Scientist: The target is a chorismate mutase domain-containing protein from Streptococcus: MGLETIRQDINAVDRQLIALLEKRMVLVDQVAAYKQIHDVPVLDQEREAEVLRSVSQQIRHKAFEPAILELFKTIMAVSRRYQTEQIAVGSNDDEAY

The starting antibody Fv, numbered sequentially along each chain, is: VH: EVKLQESGPSLVKPSQTLSLTCSVTGDSISSDTWSWIRQFPGNRLEYMGFVFDDGRIRYNPSLKSRISITRDTSKNQYYLDLNSVTTEDTAVYYCANLRRFYWGQGTTVTVSS VL: DIELTQSPATLSVTPGNSVSISCRASQSLYEPYNPTRLFWYQQKSHESPRLLIKYASKLASGIPSRFSGSGSGTDFTLSINSVETEDLAVYFCQQYQNGQLTFGGGTKLEIK

Modelled complex:
Amino acid sequence: MGLETIRQDINAVDRQLIALLEKRMVLVDQVAAYKQIHDVPVLDQEREAEVLRSVSQQIRHKAFEPAILELFKTIMAVSRRYQTEQIAVGSNDDEAY
Amino acid sequence: EVKLQESGPSLVKPSQTLSLTCSVTGDSISSDTWSWIRQFPGNRLEYMGFVFDDGRIRYNPSLKSRISITRDTSKNQYYLDLNSVTTEDTAVYYCANLRRFYWGQGTTVTVSS
Amino acid sequence: DIELTQSPATLSVTPGNSVSISCRASQSLYEPYNPTRLFWYQQKSHESPRLLIKYASKLASGIPSRFSGSGSGTDFTLSINSVETEDLAVYFCQQYQNGQLTFGGGTKLEIK
């Protein structure tokens, strides 16, 4: 199996990843709207710890675990930054604290 | 009550750096997003940038090569530096929180030789 | 960048009459899962802007009910029913999409 064939297979997997990441970002938009309405902090440390534990439990090939956990940490960090930017203008609360 | 107050020089010479301070009272700047906005003669408003609660910065792309926004959470202040100013940078400069819609009083900066 | 074009630039009105101010966006402000981030401000002489309308149509706290907002997509309207002399001001629309924030050019409301 040559390198170009492996790259073609990676490209096929990446197309699926892009579609799933896009679906995930749609849900992140909904989470941001919820947090804006209910004045909930963007960061939920306990929830994020739960997500990482679930990811670790679902990984079958444990040699990949450090890499996949790093990717999920990055996904969550990017999602928090996105949410913070989405709620930076406008709030359901019109008054000063 | 949250209050924002701009401070800095009212006159800056062309090619120099315009430096302004926003002092915030009544809330911690580390718990929210804060901005700089300017208003030109003739009323046109332009957002300049945001500093987010985690300290990240977002600039208006039209200013990106000249602008710097920083903060000092221990003083509860955030800052604007605009490099290489021209007379076209003459404006009223506002600090603002656009999540809660608080605006400072604004400070007029004139760029003139 | 999303440009916001306000019209008219200047409006002159007799107290008691109603007016409408248009804000047109260069691209749609529709968001499938969020309210439209379109805001209206009032700025009186020598004052900072004051929020009137948020999310295109929601009246801000403390704002008289003679102010209202409407519209979607690219076309938005601020309406002032029965204008009062205290409404002398410049009015701005503002949008926020994809980390980008722009203002309309403003509409001056003059009282006859």

How does it sit?

Colleague: All structures and binding effects here are computed, not measured, and may be mistaken. The antibody grips the end of a target helix and the following loop, roughly Thr84 to Ser91. Heavy-chain Phe50 and Leu98 and light-chain Phe39 and Tyr96 surround target Val89, while heavy-chain Arg56 and Arg58 pair with Glu85. Light-chain Tyr33 reaches another helix, at target Val26 and Gln30.

Scientist: In round one, does heavy-chain Y102I/light-chain Y96K gain or lose affinity?

Colleague: It is predicted to lose affinity. Light-chain Tyr96 lies against target Glu85 and Val89 and hydrogen-bonds to the Glu85 backbone, while heavy-chain Tyr102 has no stable contact. The variant cannot be placed reliably. Losing Tyr96 is the likelier cause, but the edits come together.

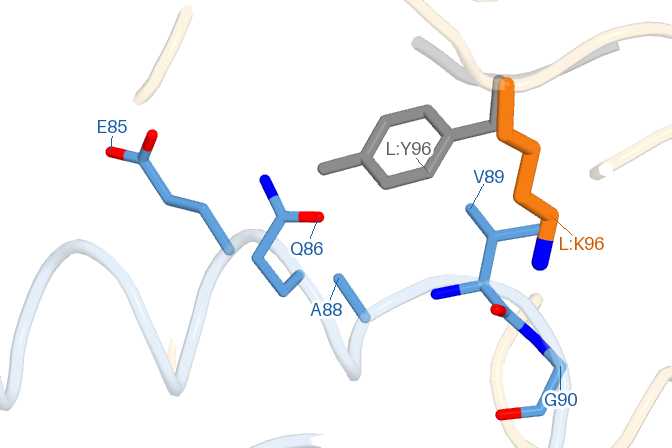
Light-chain Y96K overlaid on the parent's pose near target Glu85 and Val89, with the old side chain gray, the new one orange and target residues blue. Throughout, dashed lines are the polar contacts of just the one model drawn; the text follows the consensus of the predictions, so the two can differ.

Scientist: What does heavy-chain R99L/light-chain Y33T do to affinity?

Colleague: It lowers predicted affinity sharply. In the parent, heavy-chain Arg99 forms a salt bridge with target Asp39 and backbone hydrogen bonds with Ala88 and Ser91, and light-chain Tyr33 covers Val26 and Gln30. Leucine has no charge and threonine little reach, but without a dependable pose neither can be singled out.

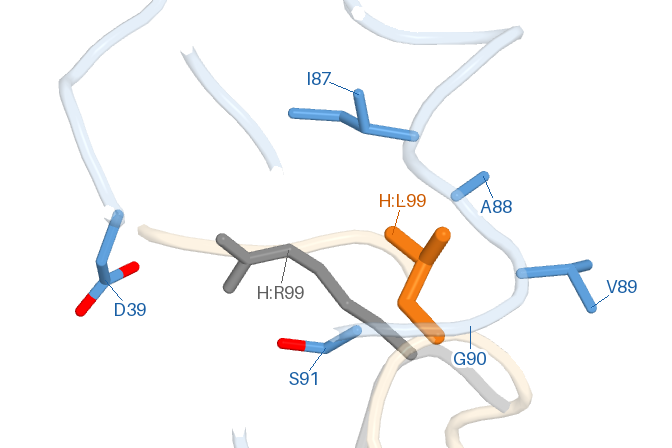
Heavy-chain R99L overlaid on the parent's pose, near target Asp39, Ala88 and Ser91.

Scientist: How does light-chain Y96N alone affect complex formation?

Colleague: Complex formation is predicted to be disfavoured, and the binding arrangement becomes uncertain. Asparagine is probably too short to replace both the ring against target Val89 and the hydrogen bond to the Glu85 backbone.

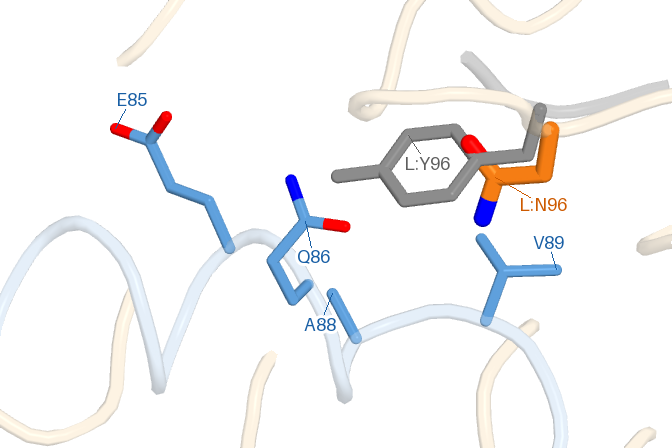
Light-chain Y96N overlaid on the parent's pose, beside target Glu85 and Val89.

Scientist: Does heavy-chain T33L gain or lose affinity?

Colleague: It loses a great deal of predicted affinity. This CDR-H1 threonine rests against target Ala88, and with leucine no clear pose emerges. My inference is that the space is too tight for a longer side chain.

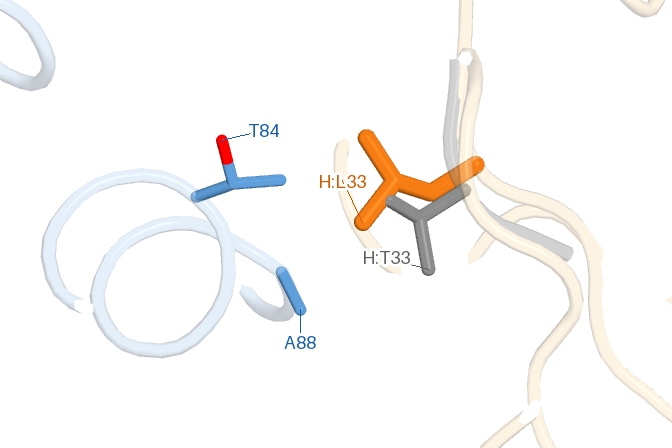
Heavy-chain T33L with target Thr84 and Ala88.

Scientist: What about light-chain A60S?

Colleague: It should leave affinity essentially unchanged. Neither alanine nor serine at this CDR-L2 position keeps in contact with the target, so the added hydroxyl has no partner there. The starting design remains the parent.

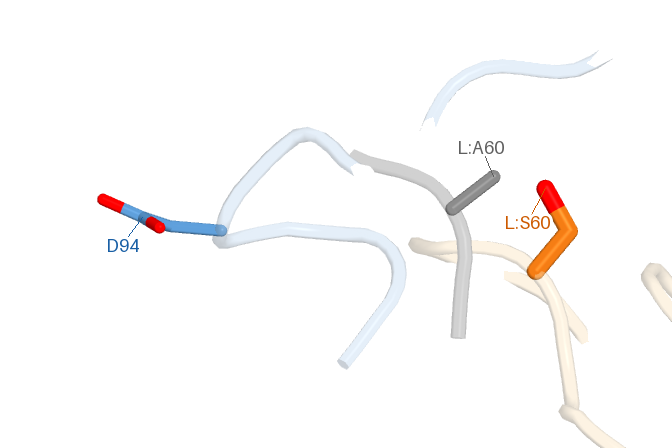
Light-chain A60S with target Asp94.

Scientist: And its neighbour, light-chain S61H?

Colleague: It is predicted to leave complex formation unaffected. The serine only grazes target Glu95, and histidine finds no lasting contact, so little is traded. The edit is not kept.

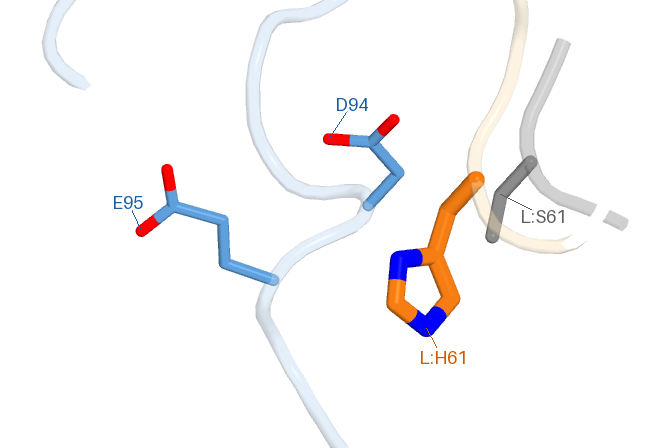
Light-chain S61H with target Asp94 and Glu95.

Scientist: Does heavy-chain D53E/light-chain P32K gain or lose affinity?

Colleague: Neither; predicted affinity is conserved. Heavy-chain Asp53 brushes target Thr84, and the longer glutamate also skims Val42 and Ile87. Light-chain position 32 stays out of the interface. Heavy-chain Arg56 adds a hydrogen bond to the target's Arg81 backbone, to no evident benefit, and the parent stands.

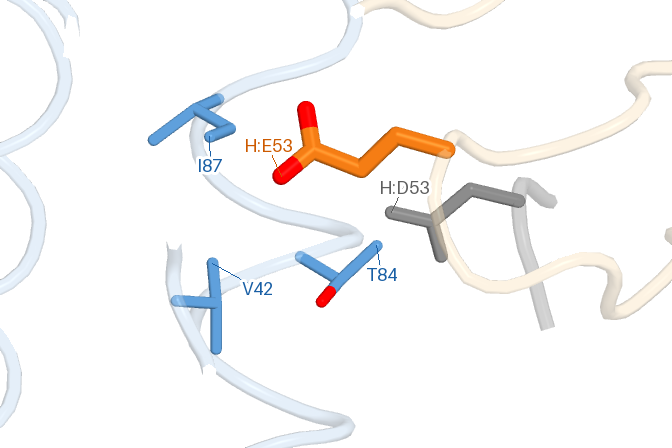
Heavy-chain D53E with target Val42, Thr84 and Ile87.

Scientist: What does heavy-chain F101Y do to affinity?

Colleague: It raises it, by the prediction. In CDR-H3, phenylalanine sits against target Gly90. Tyrosine keeps that contact, extends to Asp93 and Asp94, and hydrogen-bonds to the Ser91 backbone. Light-chain Ser61 now bonds to target Asp94, and light-chain Asn34 meets Ala33. A hydroxyl on the ring seems to suit this polar loop. This becomes the parent.

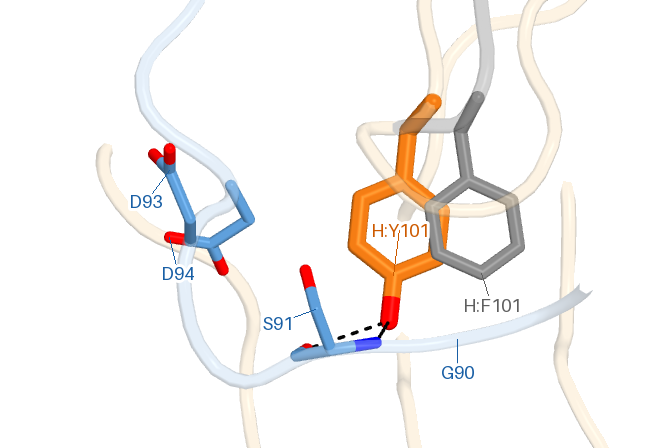
Heavy-chain F101Y with target Gly90, Ser91, Asp93 and Asp94.

Scientist: How does light-chain Y33D affect complex formation?

Colleague: Little effect is predicted. Aspartate keeps the contact with target Gln30 but loses Val26. Elsewhere, light-chain Leu51 gains contact with target Asp94, while heavy-chain Arg100 loses a salt bridge to Asp93. The ring looks dispensable here, but the edit is not carried forward.

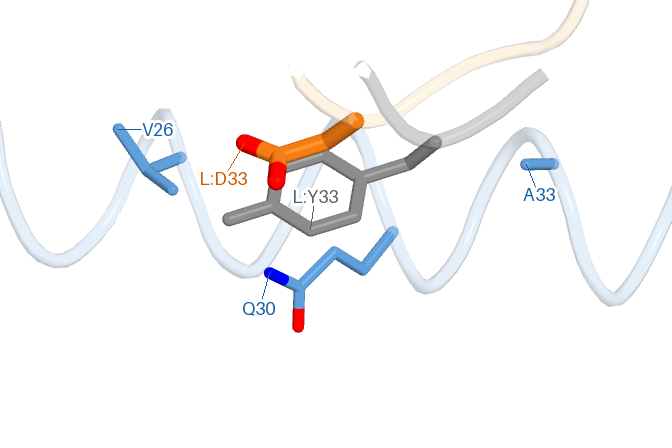
Light-chain Y33D with target Val26, Gln30 and Ala33.

Scientist: Does light-chain Y96N gain or lose affinity on this parent?

Colleague: It loses predicted affinity, this time heavily. Again the tyrosine's contacts with target Glu85 and Val89 give way to an unresolved pose. Heavy-chain Tyr101 apparently cannot compensate.

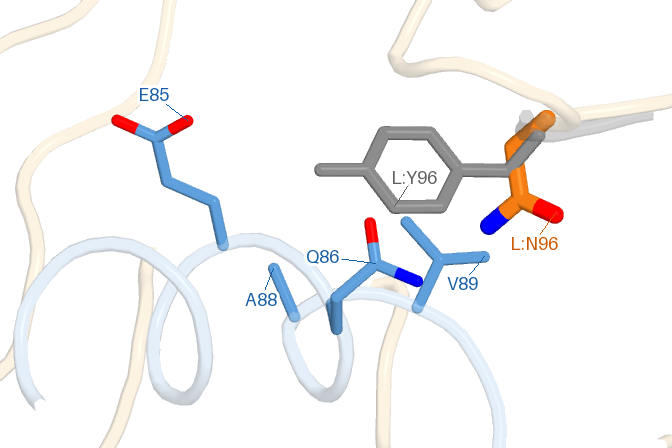
Light-chain Y96N overlaid on the parent's pose, near target Glu85, Ala88 and Val89.

Scientist: What does light-chain N34Y do?

Colleague: It raises predicted affinity substantially. In CDR-L1, asparagine meets only target Ala33. Tyrosine lies along Asp29, Ala32 and Ala33, hydrogen-bonding to the side chain and backbone of Asp29 and to Gln86. Light-chain Pro35 also reaches target Ile37, and light-chain Arg37 bonds to Gln36, though heavy-chain Arg99 loses its backbone bond to Ala88. The small alanines probably offer a flat bed for the ring, with polar partners at its edge. This is the new parent.

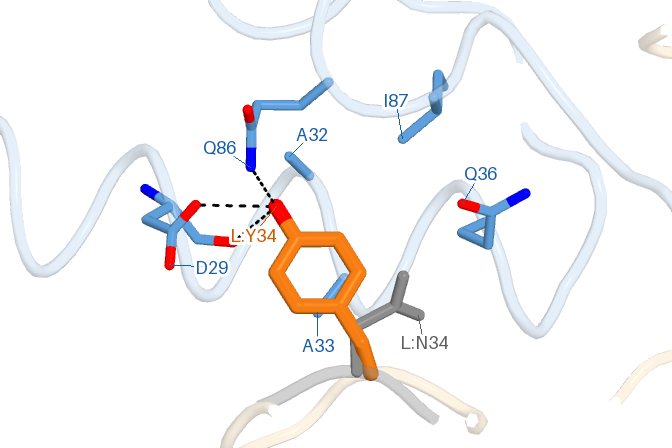
Light-chain N34Y with target Asp29, Ala32, Ala33 and Gln86.

Scientist: How does light-chain S61K affect complex formation?

Colleague: It is predicted to make little difference. Lysine gains a salt bridge with target Glu95 and keeps the backbone's bond to Asp94, but gives up the serine side chain's bond to Asp94. That looks like an even exchange, and serine stays.

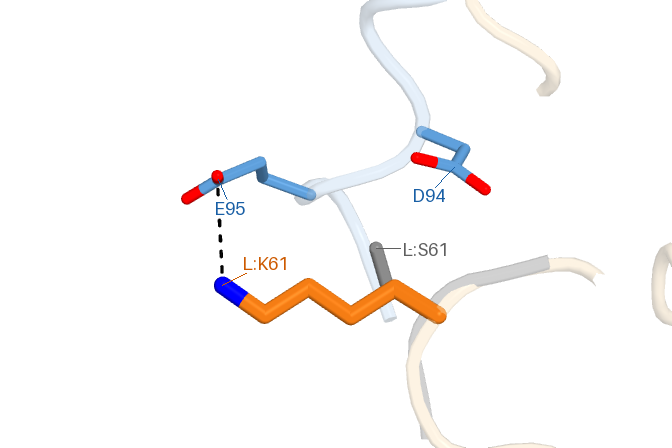
Light-chain S61K with target Asp94 and Glu95.

Scientist: Does heavy-chain R99W/light-chain Y34K gain or lose affinity?

Colleague: It is expected to lose much of its affinity. Heavy-chain Arg99, which contacts target Ala88 and bonds to Ser91, becomes a bulky ring, while light-chain Tyr34 loses the ring that covers Asp29, Ala32 and Ala33. No trustworthy pose results, and either edit could be responsible.

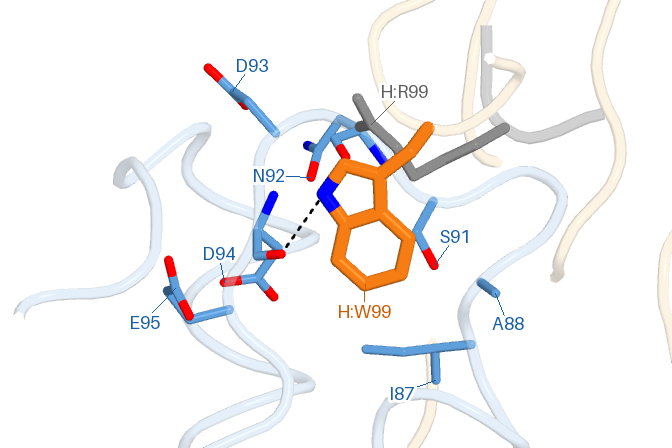
Heavy-chain R99W with target Ala88, Ser91 and Asp93.

Scientist: What does light-chain Y96H do to affinity?

Colleague: It lowers it in the prediction. Histidine still meets target Val89 and adds Gln86, but loses Ala88 and the bond to the Glu85 backbone. Light-chain Tyr34 also loses its bond to target Gln86. A smaller ring seems to do only part of tyrosine's job.

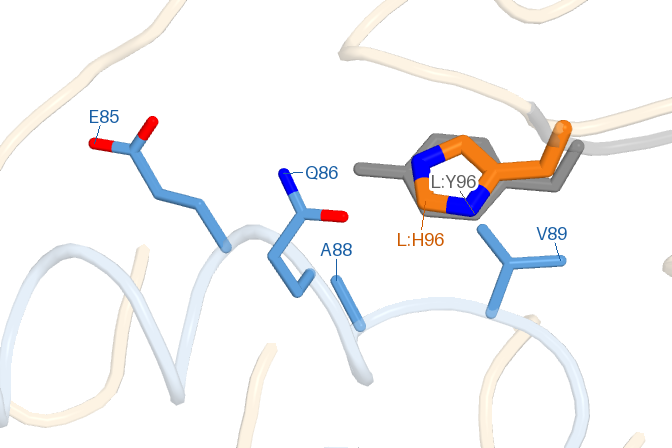
Light-chain Y96H with target Glu85, Gln86, Ala88 and Val89.

Scientist: How does light-chain Y55V/S61G affect complex formation?

Colleague: It is predicted to be strongly disfavoured. Light-chain Tyr55 covers target Gly90 and Ser91 and hydrogen-bonds to Gln36 and the Ser91 backbone, whereas valine merely brushes Asn92. Glycine drops the serine's contacts with target Asp94 and Glu95, and heavy-chain Arg100 loses its salt bridge to Asp93. The hold on the loop appears to loosen, though the edits' shares cannot be separated.

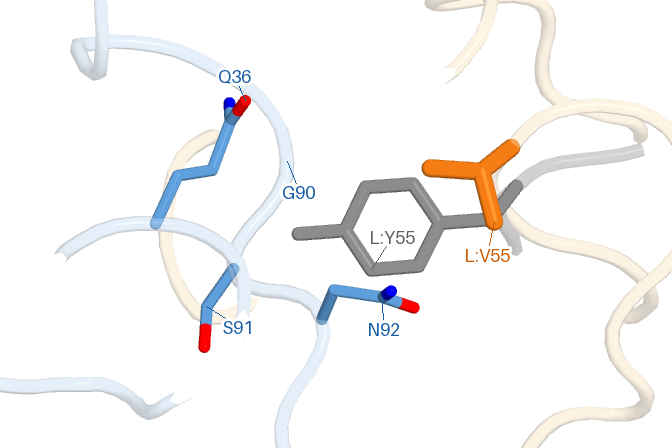
Light-chain Y55V with target Gln36, Gly90, Ser91 and Asn92.

Scientist: Does heavy-chain R99Y gain or lose affinity?

Colleague: It loses predicted affinity. Tyrosine keeps the contact with target Ala88 and the backbone-to-backbone bond with Ser91, and adds Gly90, but the bond to the Ser91 side chain goes. Heavy-chain Arg100 also parts from target Asp93, and heavy-chain Tyr102 from Ala96. Flexible, positive arginine may suit this acidic neighbourhood better, which would fit the leucine and tryptophan variants too.

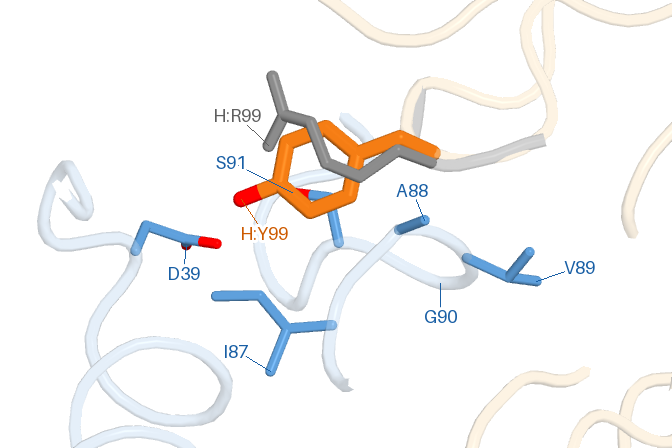
Heavy-chain R99Y with target Ala88, Gly90 and Ser91.

Scientist: What does light-chain E31R/G99L do to affinity?

Colleague: It is predicted to raise it. Light-chain Glu31 only skims target Gln86, whereas arginine forms a salt bridge with Asp29 and a hydrogen bond with Tyr82. In CDR-L3, leucine lies against target Glu85 and Gln86, where glycine made no stable contact. Light-chain Tyr34 loses its bond to Gln86. Better charge matching and added packing could each help, and both edits enter the parent.

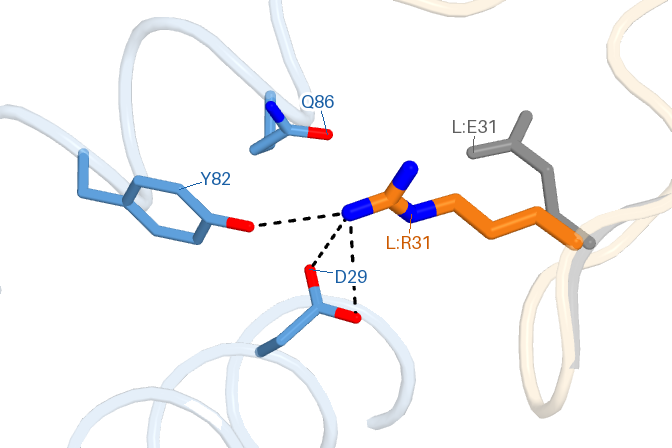
Light-chain E31R with target Asp29, Tyr82 and Gln86.

Scientist: How does light-chain F39N affect complex formation?

Colleague: The prediction strongly disfavours it. Phenylalanine presses against target Val89 and Gly90, while asparagine hardly reaches Val89. Heavy-chain Arg99 and Tyr101 each lose a bond to target Ser91, and new polar contacts elsewhere do not make up the loss. This spot probably needs a large nonpolar surface, so phenylalanine stays.

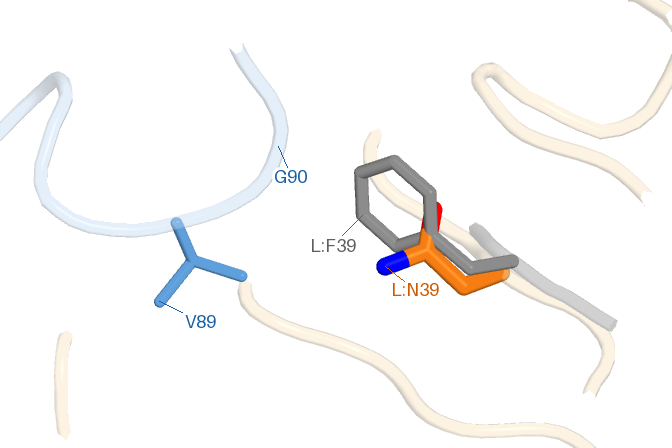
Light-chain F39N with target Val89 and Gly90.

Scientist: Which design is best overall?

Colleague: The one carrying heavy-chain F101Y and light-chain E31R/N34Y/G99L. It is predicted to bind far better than the start, with a confidently modelled interface.

Its sequence is: VH: EVKLQESGPSLVKPSQTLSLTCSVTGDSISSDTWSWIRQFPGNRLEYMGFVFDDGRIRYNPSLKSRISITRDTSKNQYYLDLNSVTTEDTAVYYCANLRRYYWGQGTTVTVSS VL: DIELTQSPATLSVTPGNSVSISCRASQSLYRPYYPTRLFWYQQKSHESPRLLIKYASKLASGIPSRFSGSGSGTDFTLSINSVETEDLAVYFCQQYQNLQLTFGGGTKLEIK

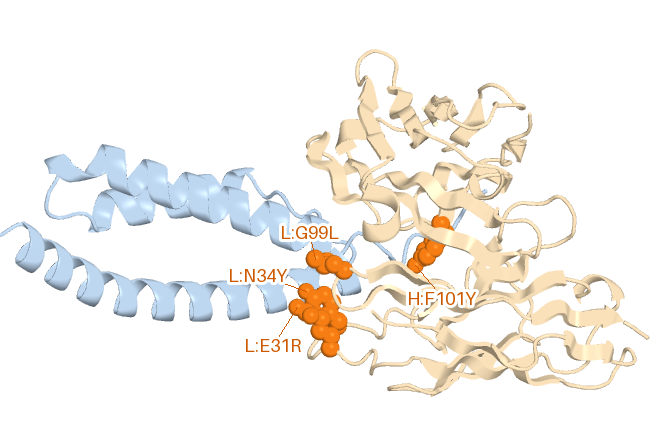
The whole final complex, with the target pale blue, the binder pale orange and side chains that differ from the start as orange spheres.

Scientist: So what does this target want from a binder?

Colleague: The predictions favour an aromatic cradle around target Val89 and Gly90, with light-chain Phe39 for nonpolar contact and light-chain Tyr96 also reaching the Glu85 backbone. Along the following loop, they favour rings that can hydrogen-bond: heavy-chain Tyr101 and probably light-chain Tyr55. On the helix bearing target Asp29, Ala32 and Ala33, they favour tyrosine at light-chain position 34, with a further gain from light-chain Arg31 and Leu99 as a pair.

The site is acidic, and the best design answers target Asp29, Glu85 and Asp93 with arginines, though a new salt bridge at light-chain position 61 brings no predicted gain. Light-chain positions 33, 60 and 61 tolerate the single edits tried. The predictions argue against shrinking the rings at light-chain positions 39 and 96, replacing heavy-chain Arg99 with a ring, or crowding target Ala88 with a longer side chain in place of heavy-chain Thr33.